# Fitting a nanobody to a charged, tightly packed protein face

How does a binder grip a surface where charged loops border strands of small, polar residues? That is the problem posed by the target, a DUF3617 family protein from Novosphingobium (the sequence may be one domain of it). At the modelled site, Asp39, Asp40, Arg88, Arg105 and Arg123 offer charge, Thr101, Ser103 and Thr121 offer polar contacts, and Val34 and Leu119 offer greasy ones. A binder has to satisfy all three kinds of neighbour at once.

Target: MFFPLFLALAAPAAEVVPEDRMRLEGRCTYNQEVLKHRDDTVLAQCDAVALDDRENDTASIAFDLRSWDVTMLRFQGKMTGPDTMTVRQLTLRNGTRDEATGSCRIFRVEGRVSVVSCLATIRGRAYAANIDVSHNQN

The binder is a nanobody, numbered here sequentially along the chain, not by an antibody scheme.

Starting nanobody: EVQLVESGGGLVQAGGSLRLFCAASGFTFSSSHMAWLRQAPGKRREWVALILPDGSTNYADSVKDRFTISRDNAKNTVSLQMNSLKPEDTAIYFCARFLFAVIDLWGQGTQVTVSS

Here is the predicted structure of the unmutated complex.
Amino acid sequence: MFFPLFLALAAPAAEVVPEDRMRLEGRCTYNQEVLKHRDDTVLAQCDAVALDDRENDTASIAFDLRSWDVTMLRFQGKMTGPDTMTVRQLTLRNGTRDEATGSCRIFRVEGRVSVVSCLATIRGRAYAANIDVSHNQN
Amino acid sequence: EVQLVESGGGLVQAGGSLRLFCAASGFTFSSSHMAWLRQAPGKRREWVALILPDGSTNYADSVKDRFTISRDNAKNTVSLQMNSLKPEDTAIYFCARFLFAVIDLWGQGTQVTVSS
């Protein structure tokens, strides 16, 4: 685990420390406006998210249901900013991997990850995940 | 003022073509994620096509190879070219902006009716 103990004013991108693979607990939640889209968008159930930024410009954001030891959705693509990923592939709960188009964003409060939110489509079928991260983890 | 305004709907014969337009105002359009959705009477709303800021697209199977989504960042528009129209394409078509798990801006919709 790495904490910036230093008074380094220009913090490196180490806030997404591939230590790695940052894993955060929380709960996938959806407000009432989003729930109106259950007819056109699959809204994942989850209690954890894993962030993984690999060397070959491939990044992964996986939404897990830990009580069942299953990854519900895995969004894969490239980081296009410090907190934004363009999605190019999506792996579904059953292991099916398809080309997908969409994006993810990491939201922070006081430098700490607060929400991770993704949406992508496979041939017009939309899949979304939005996790509220439990406080005091990062 | 942030808004989306659709146009170009109407009545068309089966096998015909129609082009929908969506004019955007009040936000940075060139970085926005845009989509077309549709809803037929008595049916669930469905995603038709989407386009990312980098021009990447995705289509529903039912419209792939017949419909083309495109964007013009200079004019702040997204459009949907619809070819080989079928009666099953009859619906209200909505332009939408979406942000990560949320559609947060809708147009009013434009009616497309495809006659047999």

Every structure and every binding effect below is computed, not measured, so read each one as a prediction.

In the starting model, binder Arg45 pairs with target Asp40, binder Asp54 with target Arg88, and binder Asp61 with target Arg123. Binder Trp47 and Leu50 add packing, and the CDR3 loop covers Ser103 to Arg105 and Ser117. Each mutant below is compared with the incumbent, the best design so far.

## Asn58Gly/Phe100Pro

What happens when a CDR2 asparagine becomes glycine while a CDR3 phenylalanine becomes proline? The pair is predicted to weaken binding, so the starting design stays the incumbent. Asn58 hydrogen-bonds to target Thr121 and to the backbone of Thr121, Arg123 and Gly124; Phe100 packs against Ser103, Cys104, Arg105 and Ser117. The mutant's placement is uncertain, so its new contacts can't be read. Glycine has no side chain to make Asn58's bonds, which may contribute, but the pair doesn't separate the two mutations.

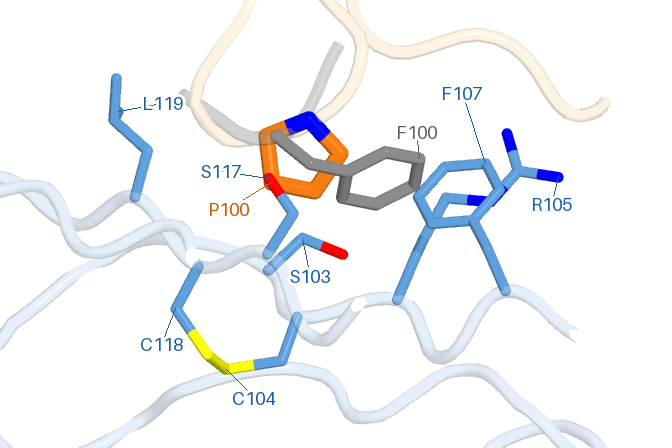
Close-up of Phe100Pro, with the old side chain gray, the new one orange and the target's residues blue, including Ser103, Arg105 and Ser117. These views use one predicted model apiece and draw its polar contacts as dashes; the description keeps to bonds found in a majority of the models.

## Asp54Glu/Ala101Phe

Can CDR2 take a longer acid at 54 while CDR3 takes a large aromatic at 101? The modelled interface deteriorates sharply, and the incumbent stands. Asp54 forms a salt bridge with target Arg88, while Ala101 only grazes its neighbours, among them Val34, Ser117 and Asn130. No reliable placement emerges for the mutant. Glutamate keeps the negative charge, whereas phenylalanine is far bulkier than alanine, so crowding at 101 is a plausible cause, though not an isolated one.

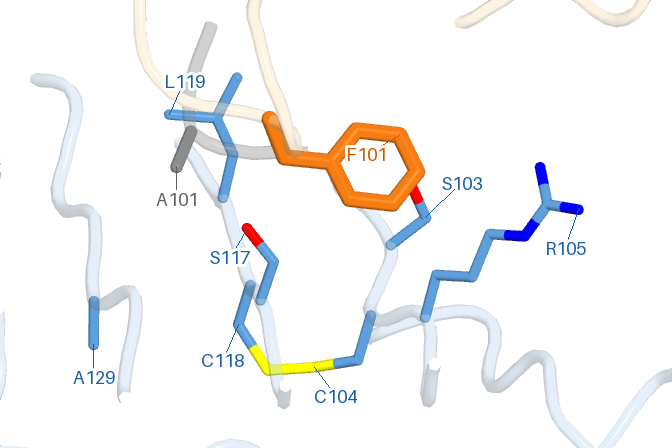
Close-up of Ala101Phe beside target residues including Arg105, Ser117, Leu119 and Ala129.

## Phe100Pro/Ala101Pro

What if neighbouring CDR3 positions 100 and 101 both become proline? This mutant is predicted to strengthen binding and becomes the new incumbent. Phe100 loses its backbone hydrogen bond to target Ser117, yet Pro100 still packs on Ser103, Arg105 and Ser117 and now reaches Cys118 and Leu119. Pro101 packs on Asn130, where alanine made only light contact. Elsewhere, binder Trp47 gains packing on Thr121 and loses a hydrogen bond to Thr41. Two compact, rigid residues may suit this surface, but their separate shares are unknown.

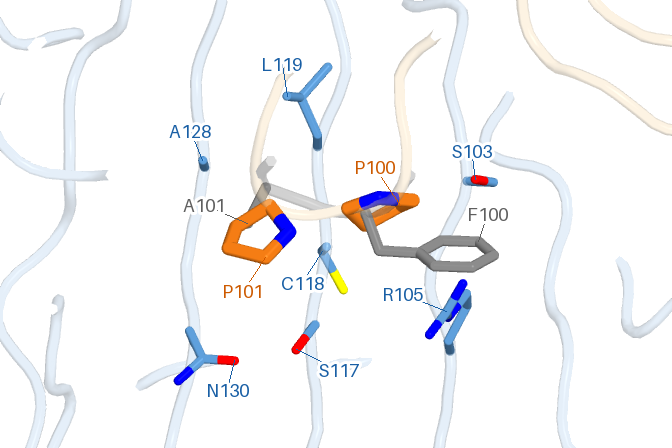
Close-up of Phe100Pro and Ala101Pro with target residues including Ser103, Arg105, Ser117, Leu119 and Asn130.

## Pro53Ala

Does it matter whether CDR2 position 53 is proline or alanine? It appears to: the modelled interface improves, and Pro53Ala is carried forward. Neither side chain holds a steady contact with the target, so the contacts don't explain the gain. Any benefit would have to be indirect, and the model doesn't show how.

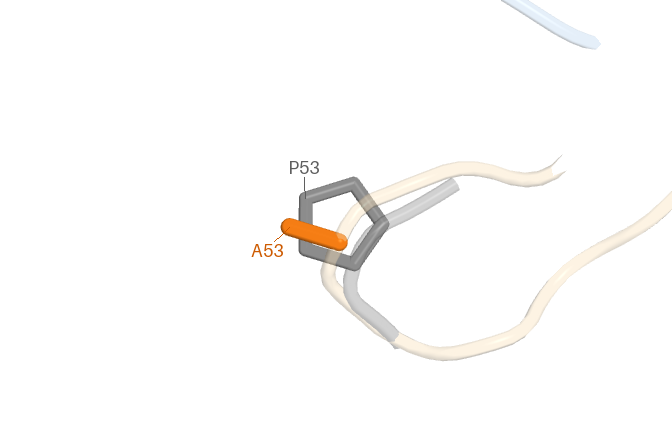
Close-up of Pro53Ala, where no target residue is close enough to be drawn.

## Val102Ser

How does CDR3 position 102 respond when a greasy valine is exchanged for a small, polar serine? Binding is predicted to strengthen, and the mutant becomes the incumbent. Val102 packs on target Val34 and His37; Ser102 keeps Val34 but gives up His37. An improvement alongside a lost contact isn't explained by the contact list. It does suggest that filling this spot with more greasy surface is not essential.

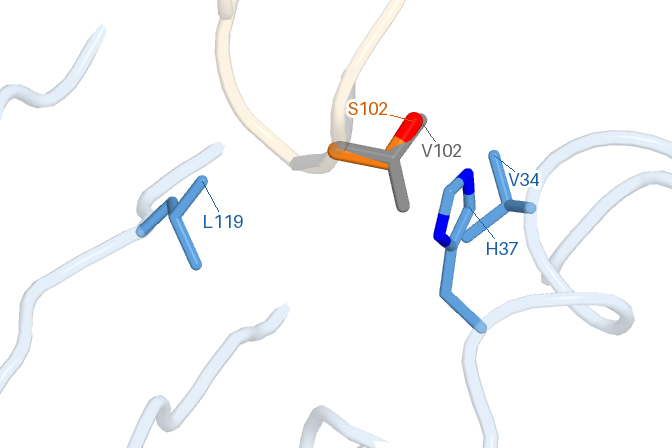
Close-up of Val102Ser with target residues Val34, His37 and Leu119.

## Ser102Ala

Is the hydroxyl of Ser102 doing useful work? Removing it leaves predicted binding essentially unchanged, so the incumbent keeps its serine. Both side chains pack on target Val34, and serine makes no hydrogen bond to the target here. The likely reading is that small size matters more at this position than polarity.

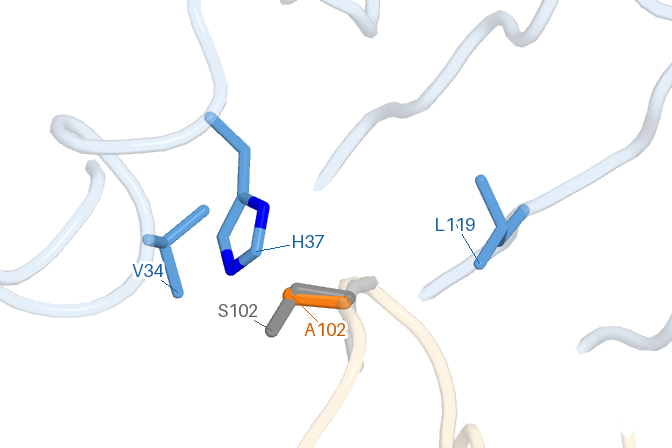
Close-up of Ser102Ala with target residues Val34, His37 and Leu119.

## Leu52Phe/Ser102Phe

Could phenylalanine at both CDR2 position 52 and CDR3 position 102 cover more of the target? The mutant is predicted to weaken binding severely, and the incumbent is retained. Leu52 packs on target Thr101 and Gly102, and Ser102 on Val34; with both replaced, the model offers no trustworthy arrangement. Two much larger side chains may not fit in these places, but the pair can't show which one does the harm.

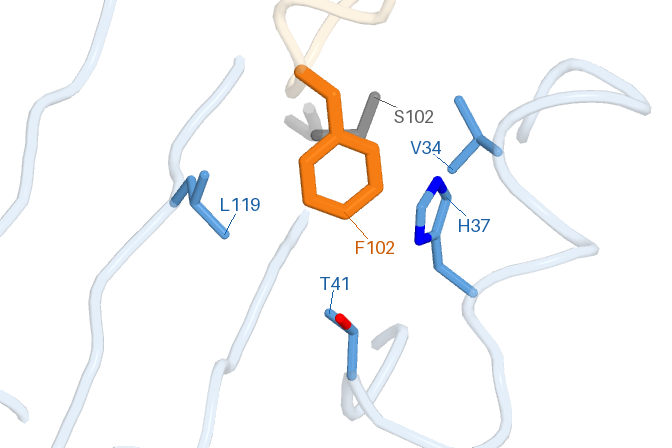
Close-up of Ser102Phe with target residues Val34, His37, Thr41 and Leu119.

## Leu99Glu/Ser102Ile

What does CDR3 gain or lose from an acid at 99 and a branched, greasy residue at 102? The modelled interface deteriorates, so neither mutation is kept. On paper the contacts look good: Leu99 packs on target Arg105, while Glu99 forms a salt bridge with it, and Ile102 still packs on Val34, as Ser102 does. The contacts therefore don't explain the loss. A new salt bridge is no guarantee of a better prediction, and the pair leaves the blame unassigned.

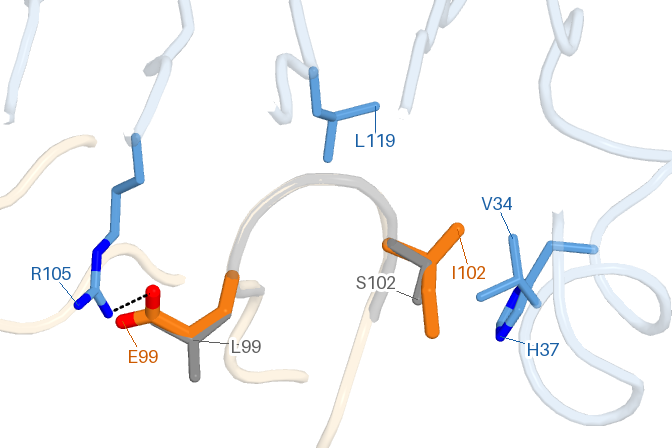
Close-up of Ser102Ile and Leu99Glu with target residues Val34, His37, Arg105 and Leu119.

## Tyr59Asn

Does CDR2 position 59 need its tyrosine ring? Predicted binding holds about level with asparagine there, and the incumbent is unchanged. Tyr59 joins target Gly124 through a hydrogen bond between the two backbones; Asn59 only skims Arg123 and Gly124. Binder Asp61 gains a backbone-to-backbone bond with Arg123, while binder Asn58 loses its bond to the backbone of Thr121. These gains and losses may roughly cancel. Tyr59's listed bond doesn't use its ring, which fits the ring being dispensable.

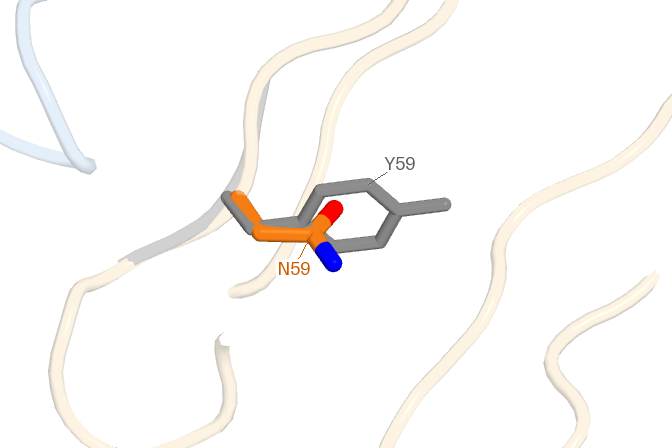
Close-up of Tyr59Asn, where no target residue is close enough to be drawn.

## Pro100Arg

Can the proline at CDR3 position 100 give way to a long, positively charged arginine? Binding is predicted to weaken greatly, and Pro100 stays. In the incumbent, Pro100 packs on target Ser103, Arg105, Ser117, Cys118 and Leu119, and its backbone hydrogen-bonds to Arg105. The mutant has no dependable modelled placement. Bringing a second positive charge close to target Arg105 is a likely source of trouble.

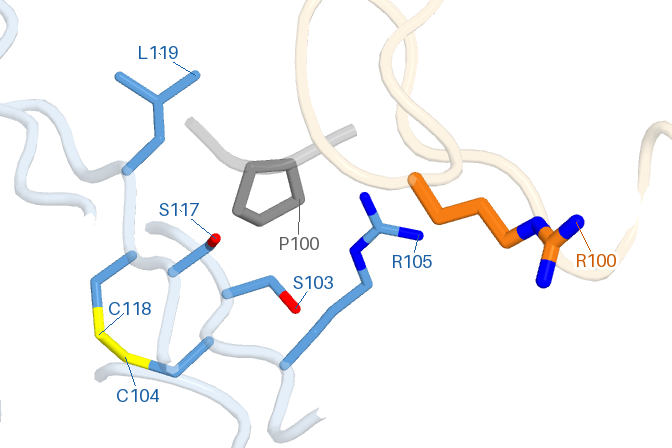
Close-up of Pro100Arg laid onto the earlier design's pose, with target residues including Ser103, Arg105, Ser117 and Leu119.

## Asn58Asp/Tyr59Phe

How do neighbouring CDR2 positions 58 and 59 tolerate an acid and a ring without its hydroxyl? The model sees no real difference, so the incumbent remains. Asp58 keeps hydrogen bonds to target Thr121 and to the backbone of Arg123 and Gly124. It loses the bond to Thr121's backbone and the packing on Thr101, but packs on Arg123. Phe59 just brushes Arg123 and Gly124, without Tyr59's backbone bond. Aspartate is close to asparagine in size and can still hydrogen-bond, which probably helps it pass.

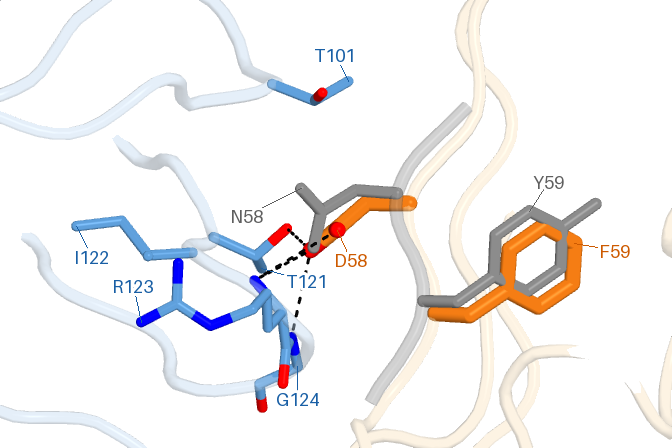
Close-up of Asn58Asp and Tyr59Phe with target residues Thr101, Thr121, Ile122, Arg123 and Gly124.

## Tyr59Trp/Ser102Ala

What if CDR2 position 59 carries a larger ring while CDR3 position 102 carries alanine? The prediction stays roughly where it was, and the incumbent is kept. Trp59 makes only slight contact with target Arg123 and Gly124, losing Tyr59's backbone bond to Gly124, and binder Asn58 drops its bond to Thr121's backbone. Ala102 packs on Val34 just as Ser102 does. Position 59 seems tolerant of size, perhaps because its side chain contributes little.

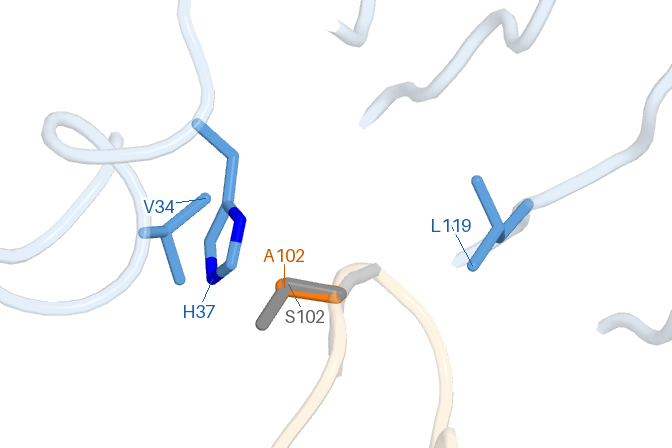
Close-up of Ser102Ala with target residues Val34, His37 and Leu119.

## His33Gln

Would glutamine serve better than histidine at CDR1 position 33? Predicted binding barely shifts, and His33 remains in the incumbent. His33 makes only faint contact with target Ser103, whereas Gln33 forms a hydrogen bond with it. Both side chains are polar, and this single added bond brings no visible advantage.

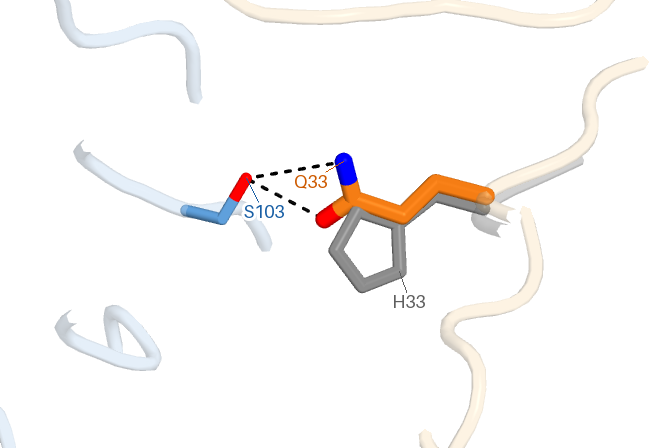
Close-up of His33Gln with target residue Ser103.

## Asn58Tyr

Can CDR2 position 58 trade its compact amide for a large aromatic ring? The modelled interface deteriorates badly, and Asn58 is retained. Asn58 packs on target Thr101 and Thr121 and hydrogen-bonds to Thr121 and to the backbone of Thr121, Arg123 and Gly124. With tyrosine, the model can't settle on a convincing placement. Tyrosine is polar too, so its much greater size is the likelier problem.

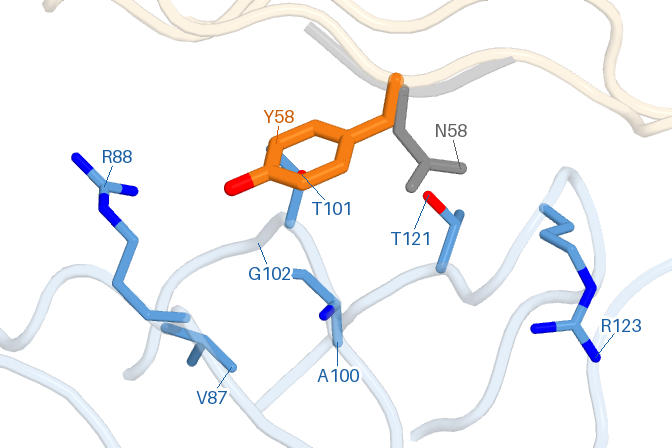
Close-up of Asn58Tyr laid onto the earlier design's pose, with target residues including Arg88, Thr101, Thr121 and Arg123.

## Leu52Tyr

Does CDR2 position 52 accept tyrosine in place of leucine? This mutant is predicted to weaken binding by a wide margin, leaving the incumbent in place. Leu52 packs on target Thr101 and Gly102; Tyr52 yields no reliable pose from which to read contacts. Here the mutation stands alone, so the loss belongs to position 52. A bulky aromatic ring probably doesn't fit where leucine does.

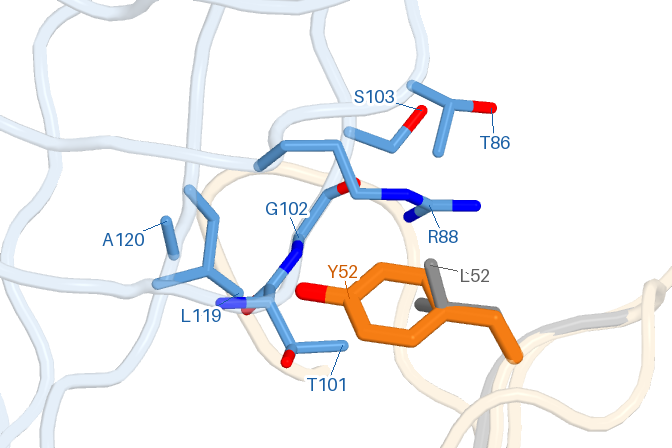
Close-up of Leu52Tyr laid onto the earlier design's pose, with target residues including Arg88, Thr101, Ser103 and Leu119.

## The design that emerges

The best design carries Pro53Ala, Phe100Pro, Ala101Pro and Val102Ser, and is predicted to bind far more strongly than the starting nanobody.

Final nanobody: EVQLVESGGGLVQAGGSLRLFCAASGFTFSSSHMAWLRQAPGKRREWVALILADGSTNYADSVKDRFTISRDNAKNTVSLQMNSLKPEDTAIYFCARFLPPSIDLWGQGTQVTVSS

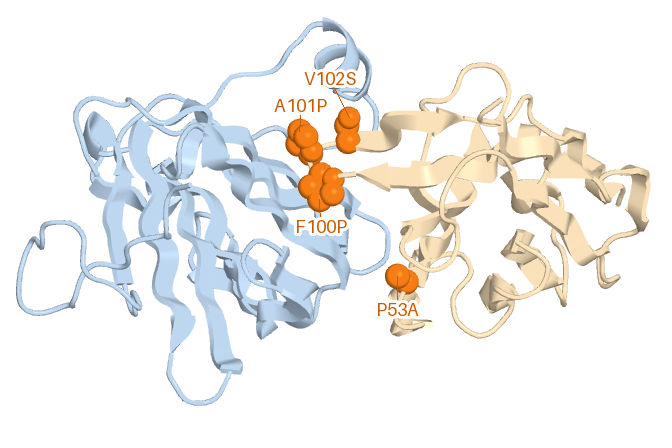
The whole final complex, with the target pale blue, the binder pale orange and the side chains that differ from the start shown as orange spheres.

## What this target wants from a binder

The predictions favor compact side chains where CDR2 and CDR3 meet the strands. At 52, leucine suits Thr101 and Gly102, and tyrosine alone is strongly disfavored. At 58, a small side chain that can hydrogen-bond suits Thr121, Arg123 and Gly124: asparagine works, aspartate appears tolerated, and tyrosine is a poor choice.

In CDR3, prolines at 100 and 101 are favored as a pair, and arginine at 100, near target Arg105, is best avoided. At 102, serine and alanine look equivalent beside Val34. Serine is preferred to valine, while isoleucine and phenylalanine appear only in losing pairs, so the case against them is suggestive.

Charge matters in matched places. Binder Arg45 opposite Asp40, Asp54 opposite Arg88 and Asp61 opposite Arg123 persist in the final model and are sensible to keep, though no mutation tests any of them alone. Adding polar contacts is less dependable: neither the salt bridge from Glu99 nor the hydrogen bond from Gln33 comes with a predicted gain. Position 59 is permissive, and the benefit of alanine at 53 remains unexplained.